Biochemist: The target is UDP-glucose 4-epimerase: MAIKRLLVTKAAAEVIEQLKKENGELVFNQSGGCCDGTAPMCYAKSDFYVPSRNVKMGEICGCEFFIDKEQFEYFRHTEITIDVKEEKAAFGNSFSLEIDLGYQFITKSRIFTDEEYKEIEKDNL

The starting binder is a nanobody, numbered sequentially along its chain: QLQLVESGGGLVQAGGSMRLSCAASRNIEYYGFGWHRQAPGKQRELVAKIFIKSPSQADSVKGRFTISRDNTKNTVYLQMNSLKVEDTAVYYCAAFDMVDSDSYWGQGTQVTVSS

Structure prediction before any mutation:
């Protein structure tokens, strides 16, 4: 059984597909910054330079998802699901593409069981 | 430290146009930018933003304001057209550093739109 660290809800996937049609290839980066807080950020791939300290955590909807290396250590035991909510008043809080459509990507998480964690670590070699 | 200095504000008649400039103290290639405004007695609001290449605008100014950047001049611009009295505010330039997740602010420039 293949255990995935990074999942996406159907609702979020639909927003991602719309953003692809409007913006081309996308990239995700988990924010740890002061302005956007800790949130999944979505950018056009041509419009984002992946910081050298960031690592690829996985892919959603064919888009690479990056996170700061030190921040990833806090999530090593965690399954992360990308979901979306409506956010009409979000303009001005984020450079994330979905904000301009009235949405905001969010994370939901759970801790892996010991057995799940053992499986996920095998796949990260 | 990135320093930002706004200029180009002043008095303008309703229906007129004005361009604000935001000069940066160093290379801006890897910064995102936003123009914010704060009217008397109101909360500060973002009106336009540009990441590296992709601009966008708040609904209240859509079609009237255009943000742009010239990386060779280390300058960000806000072109404001069809100005309304309600656009009267102090306008601030802000930069977002994607590497350190820090933000930097200018001192602001006053825009006053008279009827």
């Amino acid at each position: 059984m293949a255990i995935k660290r990074l999942l996406v809800t159907k609702a979020a996937a639909e927003v991602i597909e719309q953003l692809k049609k409007e913006n081309g290839e996308l990239v995700f980066n988990q924010s740890g910054g002061c302005c956007d807080g800790t949130a999944p950020m979505c950018y056009a791939k041509s419009d984002f330079y992946v910081p050298s300290r960031n690592v690829k955590m996985g892919e959603i909807c064919g888009c690479e998802f990056f996170i700061d290396k030190e921040q990833f250590e806090y999530f090593r035991h965690t399954e992360i699901t990308i979901d979306v909510k409506e956010e009409k008043a979000a303009f001005g809080n984020s450079f994330s593409l979905e904000i301009d459509l009235g949405y905001q990507f969010i994370t939901k998480s759970r801790i892996f069981t010991d057995e799940e964690y053992k499986e996920i670590e095998k796949d990260n070699l | 430290q990135l320093q930002l200095v706004e200029s180009g504000g002043g008095l303008v008649q309703a229906g007129g146009s004005m361009r604000l400039s935001c000069a940066a103290s160093r290379n801006i290639e890897y910064y995102g930018f936003g123009w914010h405004r704060q009217a008397p007695g109101k909360q500060r609001e973002l009106v336009a933003k540009i990441f590296i290449k992709s601009p966008s605008q708040a609904d209240s100014v859509k079609g009237r304001f255009t943000i742009s950047r010239d990386n060779t001049k280390n300058t960000v611009y806000l072109q404001m057209n069809s100005l309304k009295v309600e656009d009267t505010a102090v306008y601030y330039c802000a930069a977002f550093d994607m590497v350190d997740s820090d933000s930097y602010w200018g001192q602001g420039t006053q825009v006053t739109v008279s009827s």

Structural biologist: Every structure and outcome here is a computed view of the interface, not a laboratory measurement.

Biochemist: What is your verdict on binder Glu29 to Lys, in CDR1?

Structural biologist: The starting design has no reliable placement on the target, so its contacts are unknown. The replacement is neutral, with predicted binding flat, and is not kept. Lys29 rests against target Tyr49, to no evident benefit.

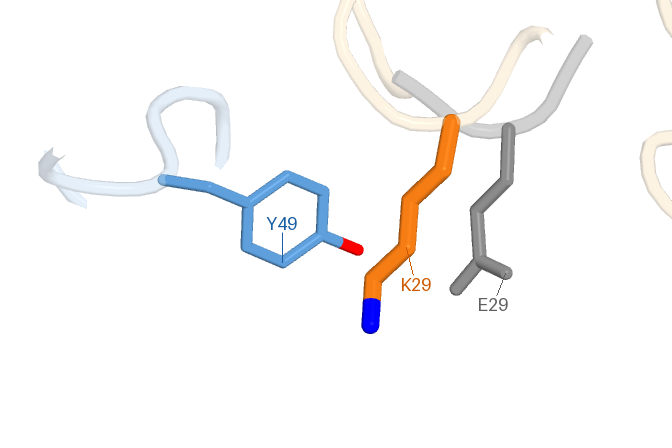
Glu29 to Lys beside target Tyr49, with the old side chain gray, the new one orange and target residues blue. Only one of the repeated predictions is pictured each time, with dashes for its possible hydrogen bonds; the text follows the consensus of the predictions, so the two can differ.

Biochemist: Suppose Ile52 to Leu were present in CDR2. Would the binder be poorer?

Structural biologist: No, it is predicted to be about as good, and the starting design stays. Leu52 lies against target Asp47 and Tyr49, and its backbone hydrogen-bonds to Asp47. Exchanging such similar hydrophobic side chains probably changes little.

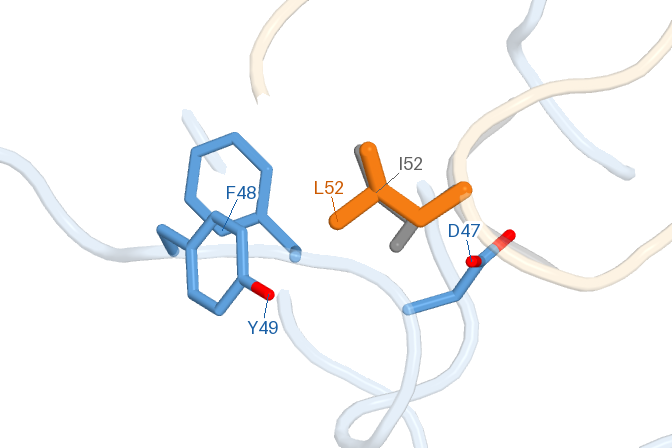
Ile52 to Leu, with target Asp47, Phe48 and Tyr49.

Biochemist: After Phe33 to Asp in CDR1, does binding go down?

Structural biologist: Yes, predicted binding falls, so Phe33 stays. Neither version docks convincingly, which leaves no contacts to explain the loss.

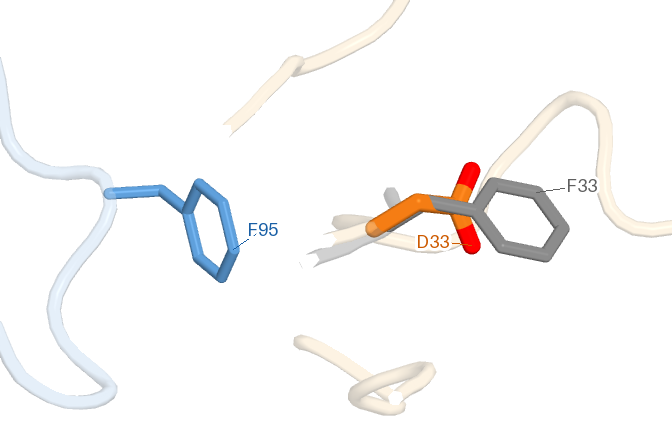
Phe33 to Asp, with target Phe95.

Biochemist: Does Ile52 to His strengthen the binder's hold?

Structural biologist: No, modelled binding stays roughly where it was, and Ile52 remains. The placement is still uncertain, so I cannot say what histidine touches.

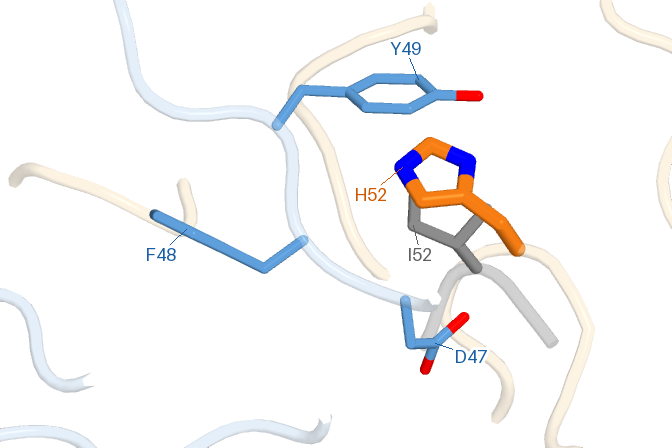
Ile52 to His, with target Asp47, Phe48 and Tyr49.

Biochemist: How do you judge Lys53 to His in CDR2 together with Ser103 to Tyr in CDR3?

Structural biologist: Very favourable: predicted binding rises greatly, and this becomes the best design so far. The binder now has a defined position. His53 sits against target Asp47, bonds to it through its own backbone, and also hydrogen-bonds to the backbone of target Ser46. Tyr103 only grazes target Asn93, Ser94 and Phe95. The pair may help seat the binder across two target loops, but neither replacement can take the credit alone.

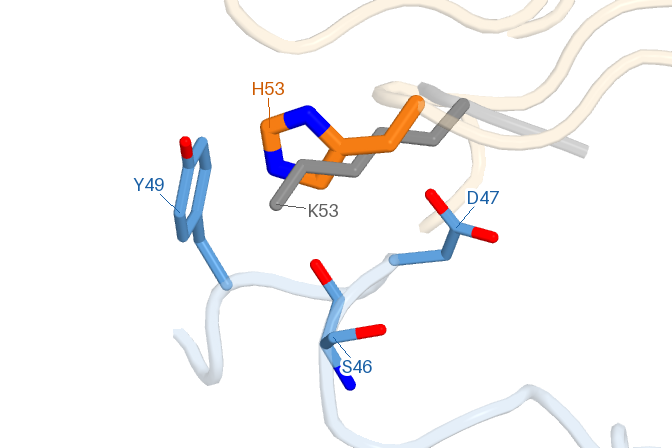
Lys53 to His, with target Ser46, Asp47 and Tyr49.

Biochemist: In that design, CDR3's Val99 contacts target Phe48 and Pro51. Would Val99 to Asp make a poorer binder?

Structural biologist: Yes, a far poorer one in the prediction. Asp99 keeps only Pro51. Binder Met98 also loses target Tyr43, and binder Phe51 loses target Leu97. A carboxylate probably suits this nonpolar patch badly.

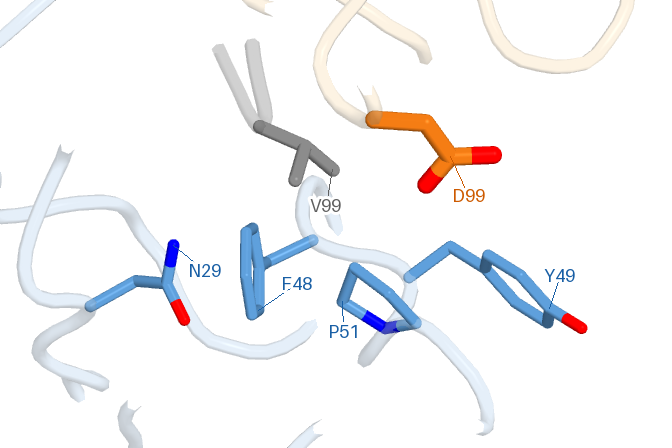
Val99 to Asp, with target Asn29, Phe48, Tyr49 and Pro51.

Biochemist: And with Val99 to Met, at the same patch, does binding drop?

Structural biologist: Yes, computed binding drops sharply. Met99 likewise keeps Pro51 without Phe48, and the same contacts with target Tyr43 and Leu97 disappear, although binder Phe96 now reaches Tyr43. Since a charged and a hydrophobic replacement both fare badly, valine's compact, branched shape seems to matter.

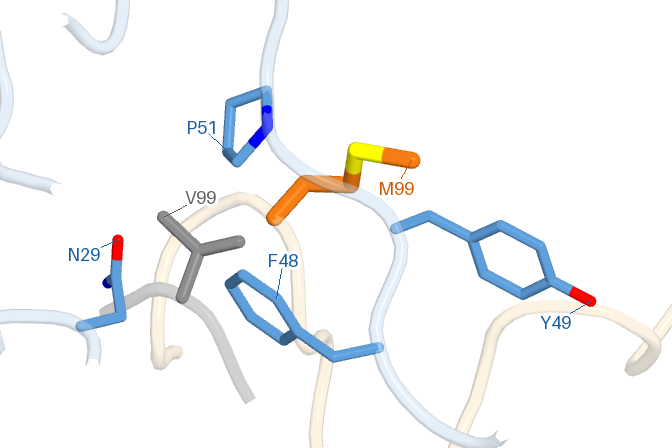
Val99 to Met, with target Asn29, Phe48, Tyr49 and Pro51.

Biochemist: Ser101 in CDR3 just brushes target Ser31 and Met41. Does Ser101 to Glu tighten the hold?

Structural biologist: No, binding is predicted to weaken. Glu101 makes fuller contact with Ser31, so contacts alone do not explain it. Bringing a charge to the interface without a partner may be the cost.

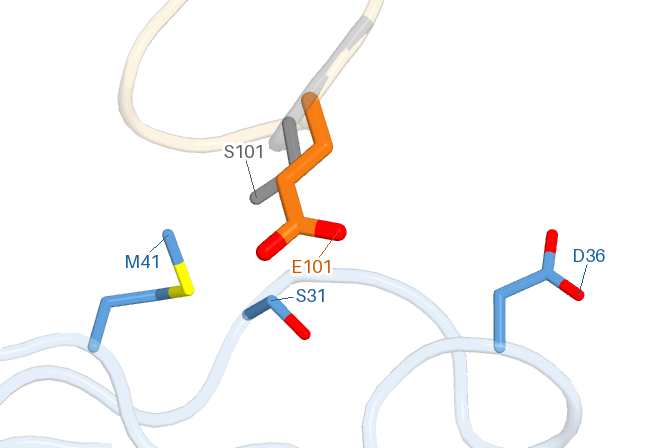
Ser101 to Glu, with target Ser31, Asp36 and Met41.

Biochemist: Phe51 in CDR2 lies against target Tyr43, Asp47, Phe95 and Leu97. What is the verdict on Phe51 to Gln?

Structural biologist: Unfavourable; expected binding goes down. Gln51 retains Asp47 and Phe95 and hydrogen-bonds to the Phe95 backbone, but gives up Tyr43 and Leu97. The new bond apparently cannot make up for the ring's broad hydrophobic contact.

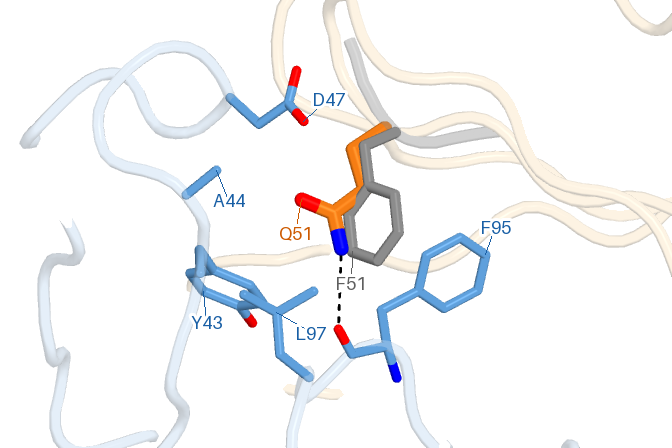
Phe51 to Gln, with target Tyr43, Asp47, Phe95 and Leu97.

Biochemist: Ser54 in CDR2 hydrogen-bonds to target Asp47 through both backbone and side chain. Would Ser54 to Asp leave the binder worse off?

Structural biologist: Yes, much worse, as modelled. Asp54 has no lasting contact, and binder Ile52 loses its bond to Asp47 and its contact with target Tyr49. New contacts at target Gly92 and Asn93 do not compensate. Repulsion between the two carboxylates probably displaces the loop.

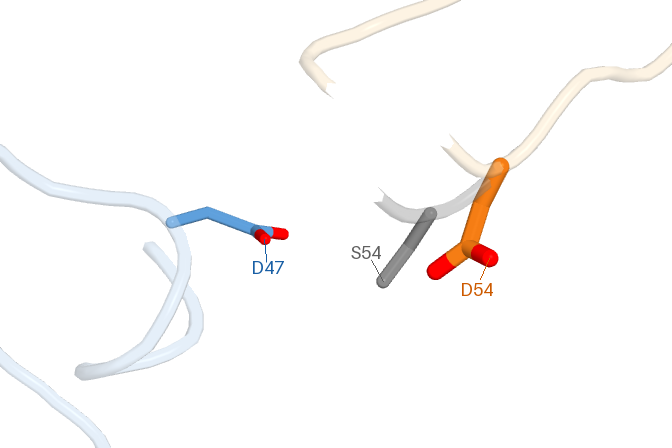
Ser54 to Asp, with target Asp47.

Biochemist: Binder Ile52 meets target Asp47 and Tyr49, while binder Tyr103 skims target Asn93 through Phe95. Does binding fall with Ile52 to Tyr plus Tyr103 to Asp?

Structural biologist: Yes, predicted binding falls steeply. The binder no longer settles in a reliable position, and I cannot separate the effect of added bulk at 52 from that of new charge at 103.

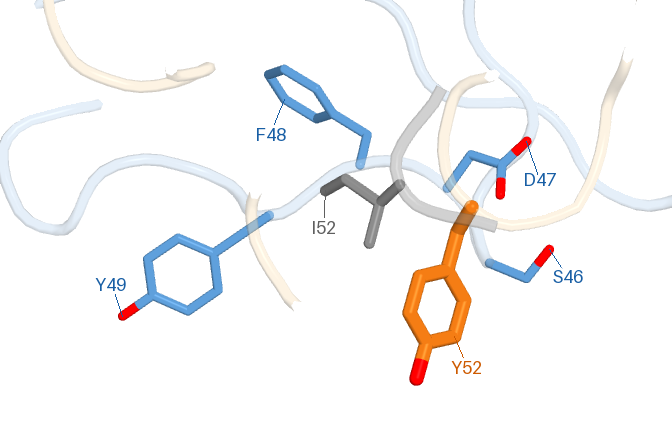
Ile52 to Tyr, with target Ser46, Asp47, Phe48 and Tyr49.

Biochemist: Binder Asp100, in CDR3, lightly touches target Gly32 and Gly33. Does Asp100 to Gly, combined with Ser54 to Asn opposite target Asp47, strengthen binding?

Structural biologist: No, it is computed to be far weaker. Asn54 still hydrogen-bonds to Asp47, but no longer through its backbone, and Gly100 grazes target Gly33 and Arg53. Bonds from binder His53 to target Ser46 and binder Met98 to target Tyr43 also go. A disturbed CDR2, a floppier CDR3 or both could be responsible.

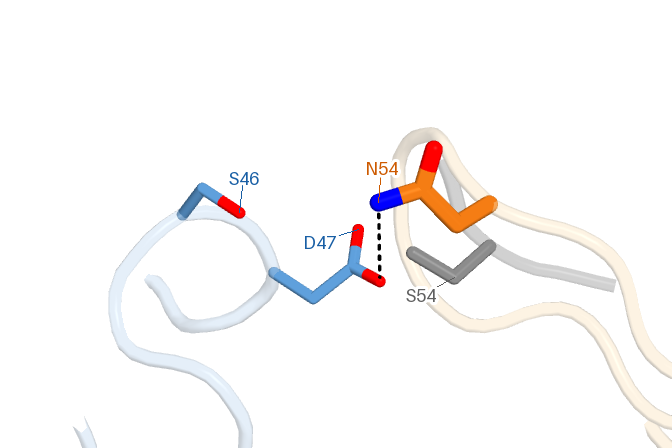
Ser54 to Asn, with target Ser46 and Asp47.

Biochemist: Met98 in CDR3 rests on target Tyr43 and Phe48, with its backbone bonded to Tyr43. How do you rate Met98 to Arg?

Structural biologist: Strongly unfavourable for predicted binding. The variant has no dependable docking position. Its contacts are therefore unknown, but a large, charged side chain plausibly fits poorly where methionine lies against two rings.

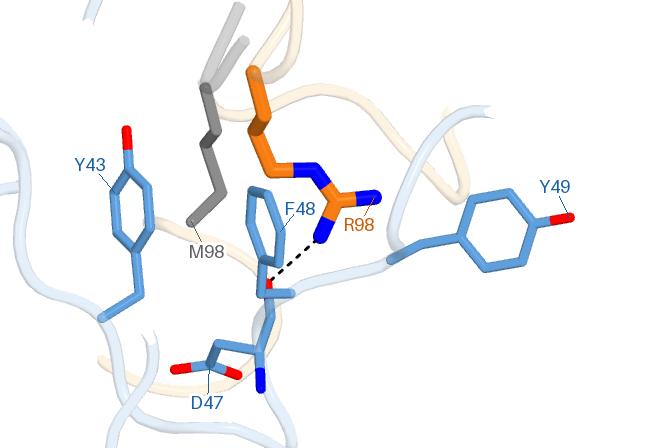
Met98 to Arg, with target Tyr43, Asp47, Phe48 and Tyr49.

Biochemist: Suppose the binder had Tyr103 to Thr, where it skims target Asn93, Ser94 and Phe95. Would it be poorer?

Structural biologist: Yes, the prediction makes it poorer. Thr103 keeps no consistent contact with the target. Tyrosine's longer reach may be useful even though its touch is light.

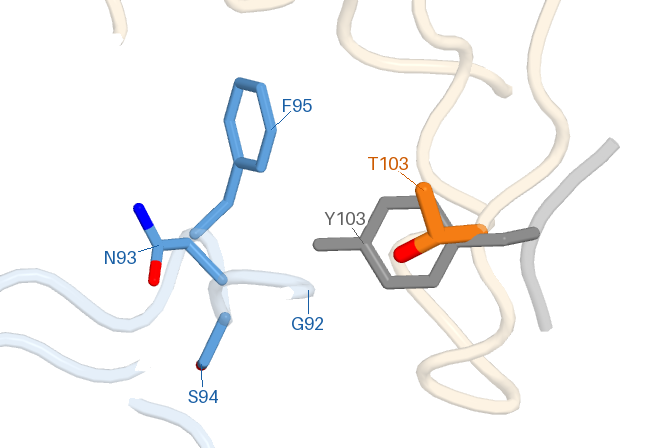
Tyr103 to Thr, with target Gly92, Asn93, Ser94 and Phe95.

Biochemist: Gln57 in CDR2 only just reaches target Phe91. After Gln57 to Tyr, does binding go down?

Structural biologist: No, predicted binding goes up instead, and Tyr57 joins His53 and Tyr103 in the best design so far. It too only brushes Phe91, so the contacts offer no clear explanation.

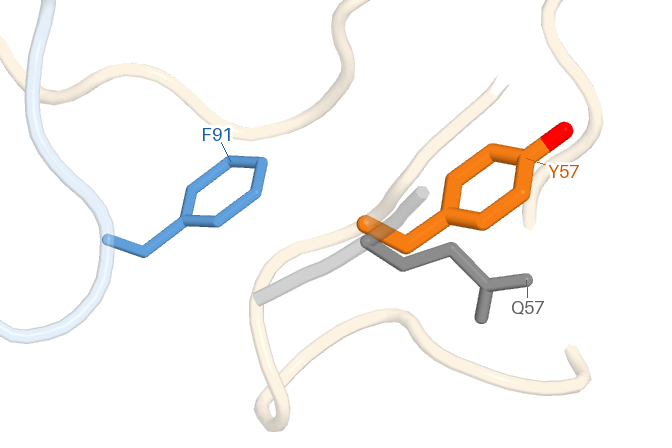
Gln57 to Tyr, with target Phe91.

Biochemist: Phe96 in CDR3 sits against target Met41 and Phe95. Does Phe96 to Trp improve the grip?

Structural biologist: No, modelled binding weakens. Trp96 keeps both partners, adds target Ser94 and hydrogen-bonds to target Tyr43. However, binder Lys49 loses its bond to the Ser94 backbone, and binder Tyr103 trades a bond to the backbone of target Asn93 for one to Gly92. The larger ring may nudge its neighbours out of better positions.

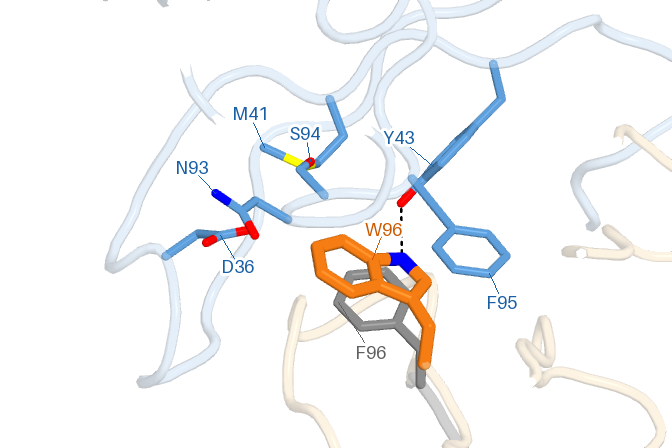
Phe96 to Trp, with target Met41, Tyr43, Ser94 and Phe95.

Biochemist: Gly34 in CDR1 grazes target Phe95, and binder Ile52 still meets target Asp47 and Tyr49. Your verdict on Gly34 to Asn with Ile52 to Lys?

Structural biologist: Unfavourable, with a large predicted loss. Asn34 brushes target Asn93 and Phe95, while Lys52 touches only Asp47. Binder positions 52, 53 and 54 all lose their backbone bonds to Asp47. That probably underlies the loss, though either replacement could contribute.

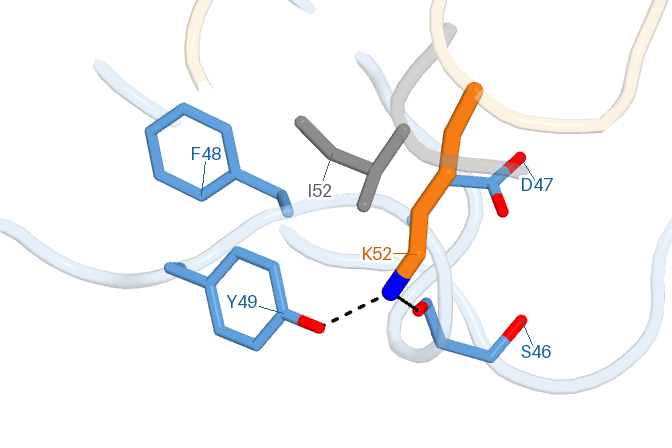
Ile52 to Lys, with target Ser46, Asp47, Phe48 and Tyr49.

Biochemist: Would Met98 to Tyr, where the binder meets target Tyr43 and Phe48, give a poorer design?

Structural biologist: Yes, it is expected to bind far less well. Tyr98 contacts target Phe48 and Pro51 and bonds to the backbone of target Tyr49, but leaves Tyr43, and binder Val99 loses Phe48. Together with the arginine variant, this suggests the site prefers a slim, nonpolar side chain.

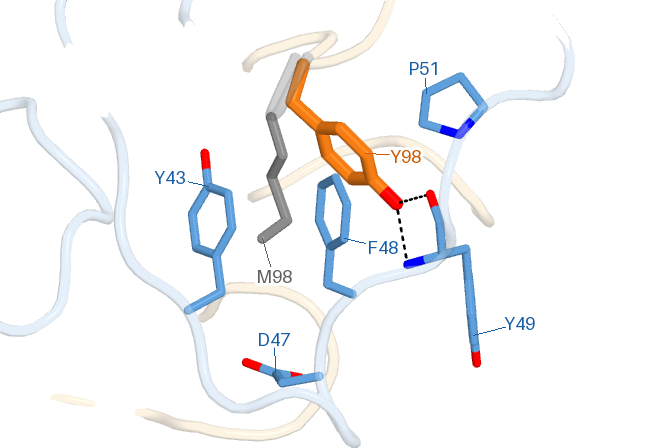
Met98 to Tyr, with target Tyr43, Phe48, Tyr49 and Pro51.

Biochemist: Gly32 in CDR1 makes only glancing contact with target Phe95. Does Gly32 to Phe strengthen the hold?

Structural biologist: Yes, predicted binding strengthens, and the replacement is kept. Phe32 nestles among target Tyr43, Phe48 and Phe95, probably filling space that glycine leaves empty. Binder Leu46 gains target Gly92, and binder Lys49 bonds to the backbone of target Phe91. In exchange, binder Met98 gives up Tyr43 and binder Phe96 gives up target Met41.

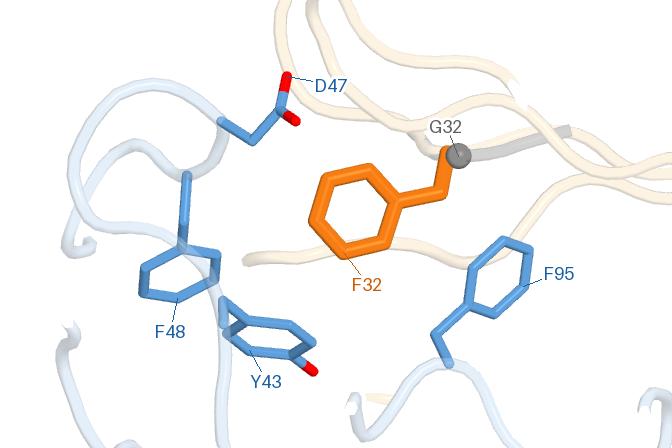
Gly32 to Phe, with target Tyr43, Asp47, Phe48 and Phe95.

Biochemist: Which design is best overall?

Structural biologist: The one combining Gly32 to Phe, Lys53 to His, Gln57 to Tyr and Ser103 to Tyr. Its interface is confidently modelled, and it is predicted to bind far better than the start: QLQLVESGGGLVQAGGSMRLSCAASRNIEYYFFGWHRQAPGKQRELVAKIFIHSPSYADSVKGRFTISRDNTKNTVYLQMNSLKVEDTAVYYCAAFDMVDSDYYWGQGTQVTVSS

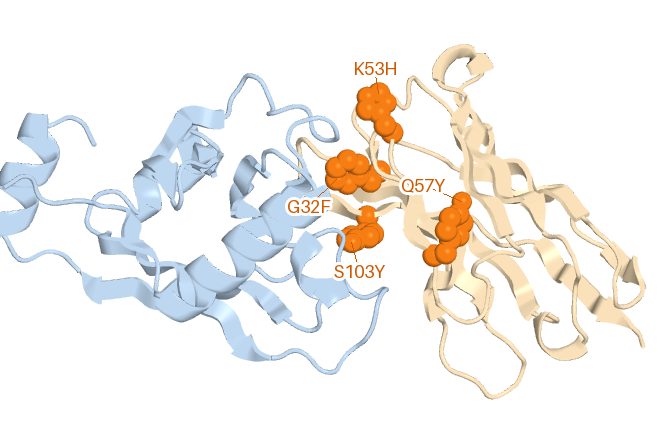
The final complex, with the target pale blue, the binder pale orange and side chains that differ from the start as orange spheres.

Biochemist: So what does this target want from a binder?

Structural biologist: The predictions favor well-fitted hydrophobic side chains over target Tyr43, Phe48, Pro51 and Phe95. On the binder, that means phenylalanines at 32, 51 and 96, a slender Met98 and a compact Val99. They also favor a CDR2 whose backbone at 52 to 54 hydrogen-bonds to target Asp47, with the small Ser54 hydroxyl adding a bond.

Around this core, binder Glu29, Tyr30 and Ile52 cover target Tyr49, and binder Leu46, Ser56 and Ala58 meet target Phe91. Salt bridges join binder Lys49 to target Asp100 and binder Asp100 to target Arg53. Tyrosine is preferred at binder positions 57 and 103.

The predictions argue against acidic residues at binder positions 33, 54, 99 and 101, against trading the ring at 51 for a polar amide, and against larger side chains at 96, 98 and 99, even when they bring new contacts.